# Designing a nanobody against the LRBA PH domain

The target is the BEACH-type PH domain of human lipopolysaccharide-responsive and beige-like anchor protein (LRBA): NLAGPVSLSTPAQLVAPSVVVKGTLSVTSSELYFEVDEEDPNFKKIDPKILAYTEGLHGKWLFTEIRSIFSRRYLLQNTALEIFMANRVAVMFNFPDPATVKKVVNYLP

The starting nanobody, numbered sequentially along its chain, is: QLQLVESGGGLVQAGGSMRLSCAASRNIFLYALGWHRQAPGKQRELVAKIRDGSTDYADSVKGRFTISRDNTKNTVYLQMNSLKVEDTAVYYCAAQRIADGKAYWGQGTQVTVSS

Co-folded model of the target and the binder:
């Protein structure tokens, strides 16, 4: 009720320049959300100052902020998406399998 | 896992103001947040909700109530102005995790508006 409907929620990894962390990617009718799994050992290793600048690696983006989406290979698998935002920031997510990537793309603008 | 604790309720005269607070036990950045109320003998109803910067209100409170949030304090507020006797109810803070839709509720705080 408060959050509205979620179109898709899936496990995903956030692939950042120096760290890969597990979390959950969720897509609504107008927004993209990533919530990090704080129990991930790779998350626990991250410098707290970095976390303070990045909202703990959680993220949310309006569809109106998304400019382009590219399918990418990650570890030789066709399982990743790179998403470019209006503010010239890019974010990359890796998914469990190519079928999940296809589902996610179908809900994005 | 998320705990919500309301405060600020009590007795207030009609026409008066009151501010409710709801403290969350962890980061609320990726939650939709809201206030509900339940008057005696009535169903619980949504009063106000906030998601990101977008707010929405029940018709009966528009212009009188304001929901806000402070992510640095993990706190959500309900400013209630021009209170009426019909605003008397138990007010509940609610949060809904966007990732999976799981809902969390506080235990409620009583607001009583006297004539």
């Amino acid at each position: 009720n408060l959050a509205g409907p979620v179109s898709l929620s899936t496990p995903a990894q956030l692939v950042a320049p120096s760290v890969v962390v597990k979390g959950t990617l969720s897509v609504t009718s107008s927004e993209l959300y990533f919530e990090v799994d704080e129990e991930d050992p790779n998350f626990k290793k991250i410098d707290p100052k970095i976390l303070a600048y990045t909202e703990g690696l959680h993220g949310k983006w309006l569809f109106t902020e998304i400019r382009s989406i590219f399918s990418r290979r990650y570890l030789l698998q066709n399982t990743a998406l790179e998403i470019f935002m209006a503010n010239r920031v890019a974010v990359m997510f890796n998914f469990p399998d190519p079928a999940t990537v296809k589902k996610v793309v179908n809900y994005l603008p | 896992q998320l705990q919500l604790v309301e405060s600020g309720g009590g007795l207030v005269q009609a026409g008066g103001s009151m501010r409710l607070s709801c403290a969350a036990s962890r980061n609320i950045f990726l939650y939709a947040l809201g206030w509900h109320r339940q008057a005696p003998g009535k169903q619980r109803e949504l009063v106000a909700k906030i998601r990101d910067g977008s707010t929405d209100y029940a018709d009966s409170v528009k212009g009188r109530f304001t929901i806000s949030r402070d992510n640095t304090k993990n706190t959500v507020y309900l400013q209630m102005n021009s209170l009426k006797v019909e605003d008397t109810a138990v007010y509940y803070c609610a949060a809904q995790r966007i990732a999976d839709g799981k809902a969390y509720w506080g235990q409620g705080t009583q607001v009583t508006v006297s004539s």

All structures and binding effects here are computed predictions that only experiments could confirm.

1. What does replacing Q with V do in the binder's CDR3? The starting nanobody has no reliable placement on the target, so Q96 has no known partners. Q to V at position 96 is predicted to leave binding about the same. The placement stays uncertain, and the starting sequence remains the baseline, the best design so far.

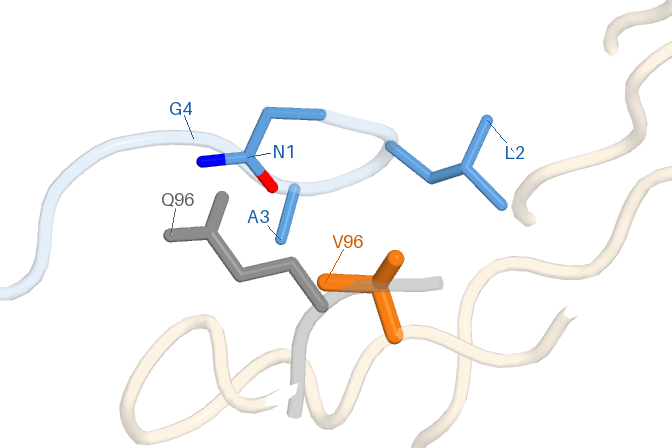
Q to V at position 96, with the old side chain in gray, the new one in orange and target residues N1, L2, A3 and G4 in blue. These views use one predicted model apiece and draw its polar contacts as dashes; the text follows the consensus of the predictions, so the two can differ.

2. What about a charge reversal in CDR2, R to E at position 51? R51 likewise has no contacts that can be trusted. The design performs about as well as the baseline in silico and is set aside, still without a defined interface to interpret.

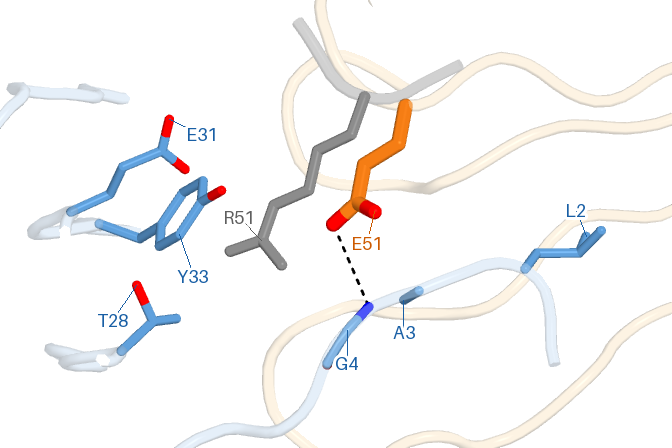
R to E at position 51, with target residues A3, E31 and Y33.

3. Does Q to H at position 96 make a difference? This puts a polar ring in place of an amide whose partners are unknown. It is expected neither to help nor to hurt. No dependable pose emerges, and Q96 stays.

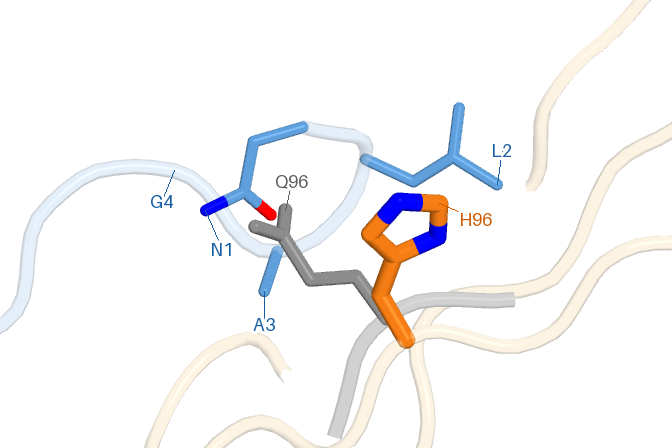
Q to H at position 96, with target residues N1 to G4.

4. How does L to V at position 30, in CDR1, fare? L30 has no assignable contacts either. The replacement is predicted to strengthen binding and enters the baseline. V30 rests against target Y33, E35 and H58, where two strand residues meet a loop residue. The shorter side chain probably fits a space that leucine cannot use as well.

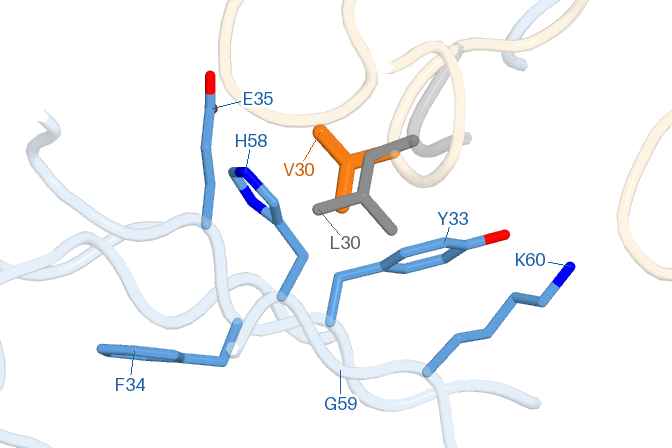
L to V at position 30, with target residues Y33, E35 and H58.

5. What follows from N to G at position 27, where the CDR1 asparagine lies against target H58? The design underperforms in silico, so N27 is kept. With glycine, the nanobody can no longer be placed reliably. Removing the side chain may both cost the H58 contact and loosen the loop.

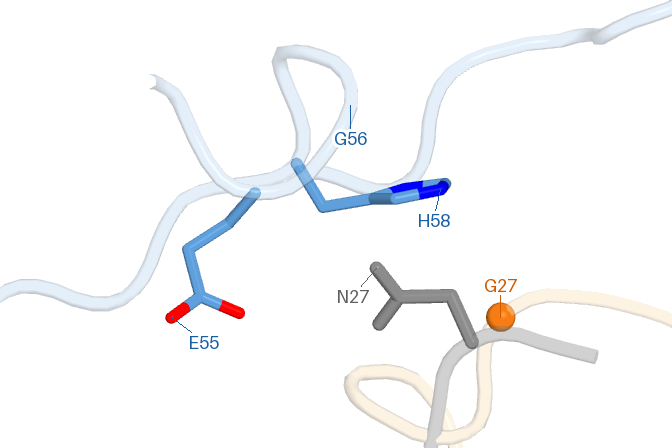
N to G at position 27, with target residues E55, G56 and H58.

6. What if V to L at position 30 comes together with Y to K at position 31? V30 touches target Y33, E35 and H58, while Y31 has no consistent partner. The pair is expected to hurt and is dropped. The nanobody sits differently, and neither new residue keeps a contact. Losing valine's fit is a plausible cause, but the effect of lysine cannot be separated from it.

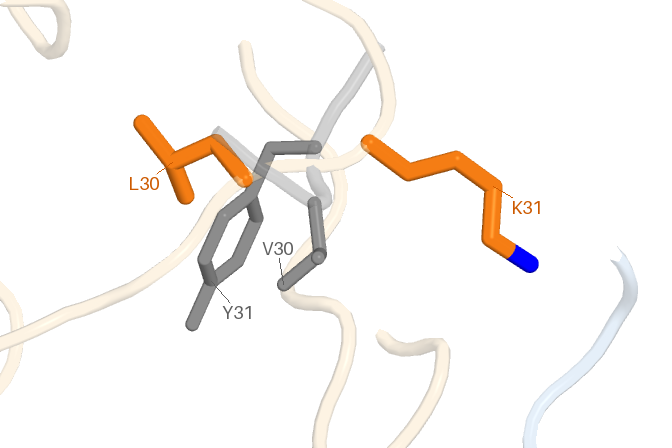
V to L at position 30 and Y to K at position 31, with the old binder overlaid on the new pose and no target residue near enough to draw.

7. How do I to V at position 28 and L to M at position 33 act together? In the binder's CDR1, I28 has no lasting target contact and L33 only grazes target L2. This design outperforms the baseline in silico, and both replacements carry forward. V28 still lacks a partner and M33 still just brushes target L2, so their contacts do not explain the gain, and neither can take the credit alone.

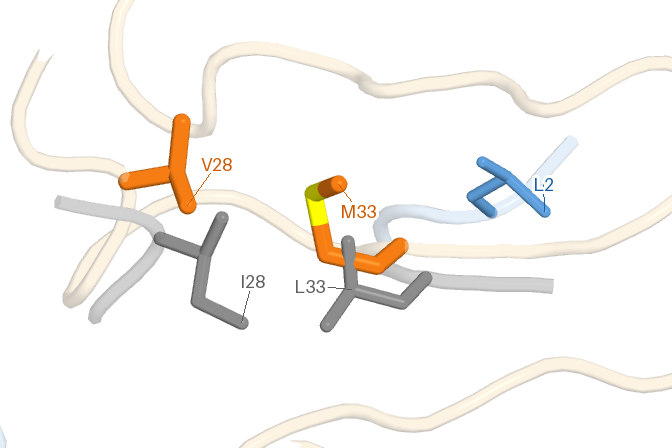
I to V at position 28 and L to M at position 33, with target residue L2.

8. What comes of Y to R at position 31? In the current baseline, Y31 hydrogen-bonds to target E35. The replacement is predicted to weaken binding and is not kept. R31 forms a salt bridge with target E31, hydrogen-bonds to target Y33 and touches target A3, but the pose shifts. Binder N27, F29 and V30 lose contact with target H58, E55 and Y33, respectively. Although CDR1 finds other contacts, they apparently do not make up for the old arrangement.

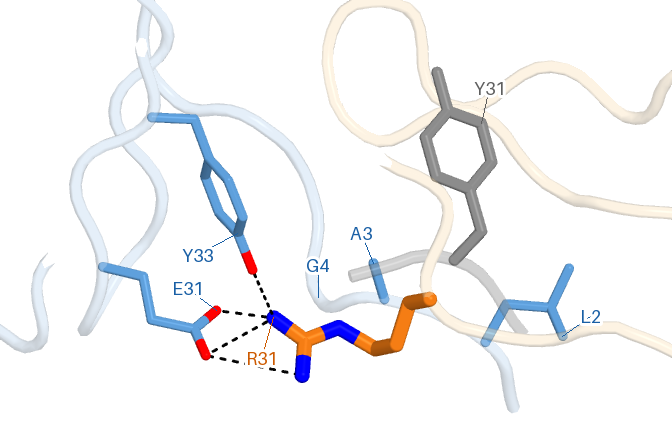
Y to R at position 31, with the old binder overlaid on the new pose beside target residues A3, E31 and Y33.

9. Does F to L at position 29 matter? In CDR1, F29 lies against target E55, H58, G59 and K60, and its backbone hydrogen-bonds to that lysine. Predicted binding is about unchanged, and the baseline keeps F29. Leucine touches the same residues without the hydrogen bond, while some contacts elsewhere rearrange. This patch seems to accept a nonpolar side chain with or without a ring.

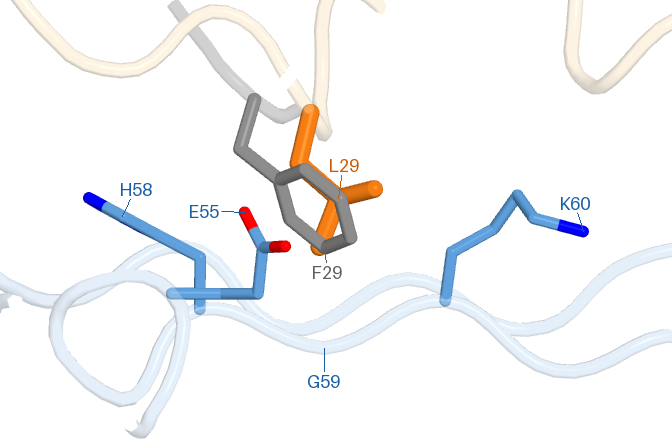
F to L at position 29, with target residues E55, H58, G59 and K60.

10. What does R to E at position 51 do now that R51 forms a salt bridge with target E31? The design comes out roughly level in silico, so R51 stays. E51 sits near the like charge of target E31 but hydrogen-bonds to target Y33. Meanwhile, binder D52 no longer lies close to that glutamate, and binder R26 pairs with target E35. These changes may offset the lost salt bridge.

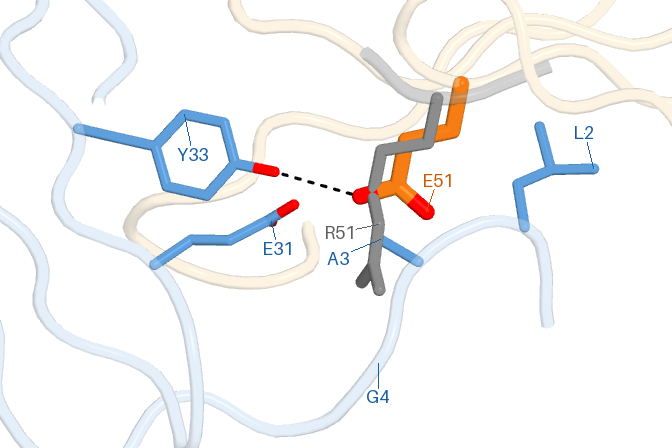
R to E at position 51, with target residues A3, G4, E31 and Y33.

11. What is the effect of V to F at position 30, where valine currently touches target Y33 and E35? It is predicted to weaken binding greatly, and V30 is retained. F30 reaches target F34, H58 and G59 as well, but binder N27 loses target H58, and binder F29 loses target E55 and H58. The ring likely crowds its neighbors off the target loop. As with leucine, a side chain larger than valine seems to fit poorly.

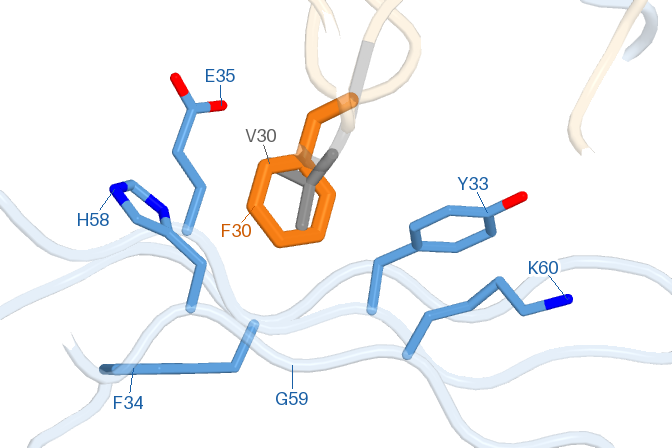
V to F at position 30, with target residues Y33, F34, E35, H58 and G59.

12. How does D to Q at position 52 play out? In CDR2, D52 rests on target K60, close to the like charge of target E31. The replacement is expected to help and joins the baseline. Q52 touches target E31, Y33 and K60 and hydrogen-bonds to the tyrosine. Binder R26 also gains a salt bridge with target E35, and V30 reaches target H58 and G59. A neutral amide probably relieves the repulsion while still suiting these polar surroundings.

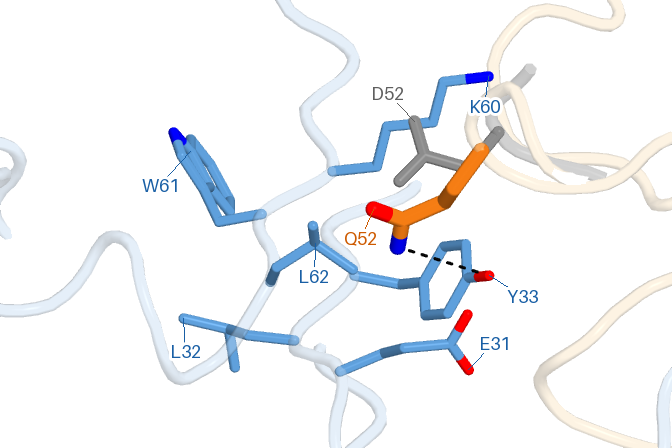
D to Q at position 52, with target residues E31, Y33 and K60.

13. With Q52 in place, what does R to E at position 51 do? R51 now pairs with target E31, lies against target A3, and hydrogen-bonds to target Y33 and the A3 backbone. The design underperforms in silico and is discarded. E51 still touches A3 and bonds to the target G4 backbone, but arginine's polar contacts are gone and others rearrange. The reversal may cost more here because R51 has more to lose and there is no D52 repulsion left to relieve.

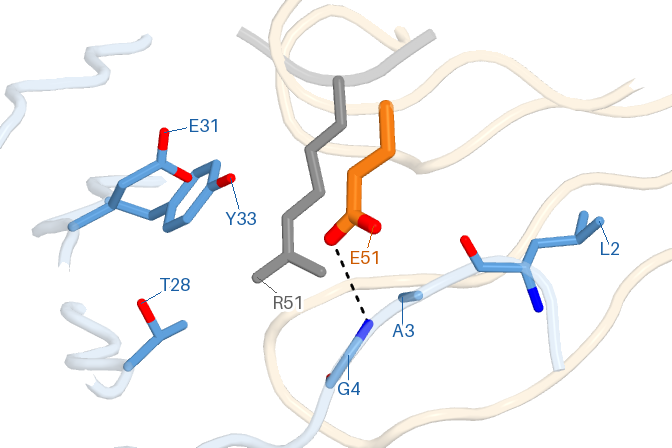
R to E at position 51, with target residues A3, G4, T28, E31 and Y33.

14. And R to F at position 51, which puts an uncharged ring where arginine meets target A3, E31 and Y33? This is expected to hurt, so the baseline stands. F51 touches only target Y33, and binder R26 trades its salt bridges with target E35 and E38 for one with E39. Ring packing apparently cannot stand in for arginine's charge and hydrogen bonds.

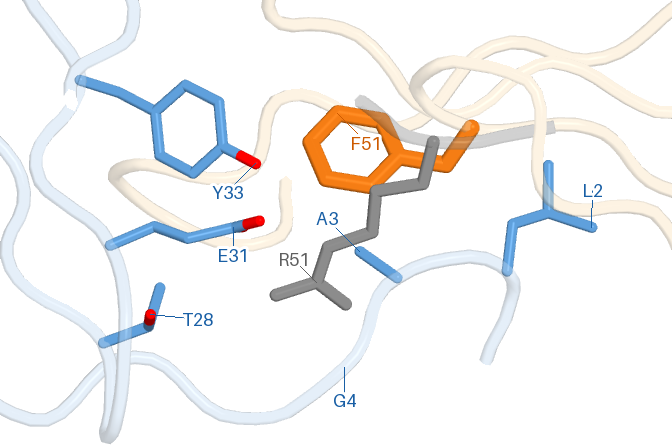
R to F at position 51, with target residues A3, E31 and Y33.

The best overall is design 12, which carries the new residues V28, V30, M33 and Q52: QLQLVESGGGLVQAGGSMRLSCAASRNVFVYAMGWHRQAPGKQRELVAKIRQGSTDYADSVKGRFTISRDNTKNTVYLQMNSLKVEDTAVYYCAAQRIADGKAYWGQGTQVTVSS

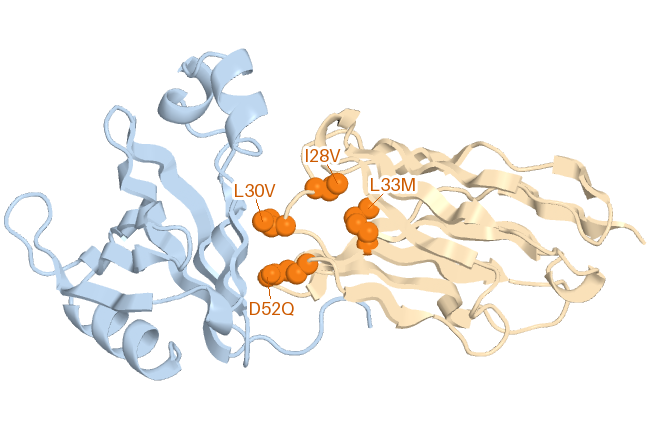
The final complex, with the target in pale blue, the binder in pale orange and the side chains that differ from the start as orange spheres.

This design far outperforms the start in silico, though confidence in its interface is only moderate. In CDR1, the predictions favor a compact valine at position 30 against target Y33, E35 and H58, asparagine at 27, and phenylalanine or leucine at 29 on the target loop. Tyrosine at 31 is preferred to arginine, and V28 and M33 are supported only as a pair. In CDR2, they favor arginine at 51 beside a neutral amide at 52, both facing target E31 and Y33.

The modelled interface also includes binder R26 and R97 pairing with target E35, and Q96 bonding to the backbone of target L2 and A3, though no design establishes their value. The predictions argue against bulk at position 30, glycine at 27, a negative charge at 52 and, once Q52 is present, glutamate or phenylalanine at 51.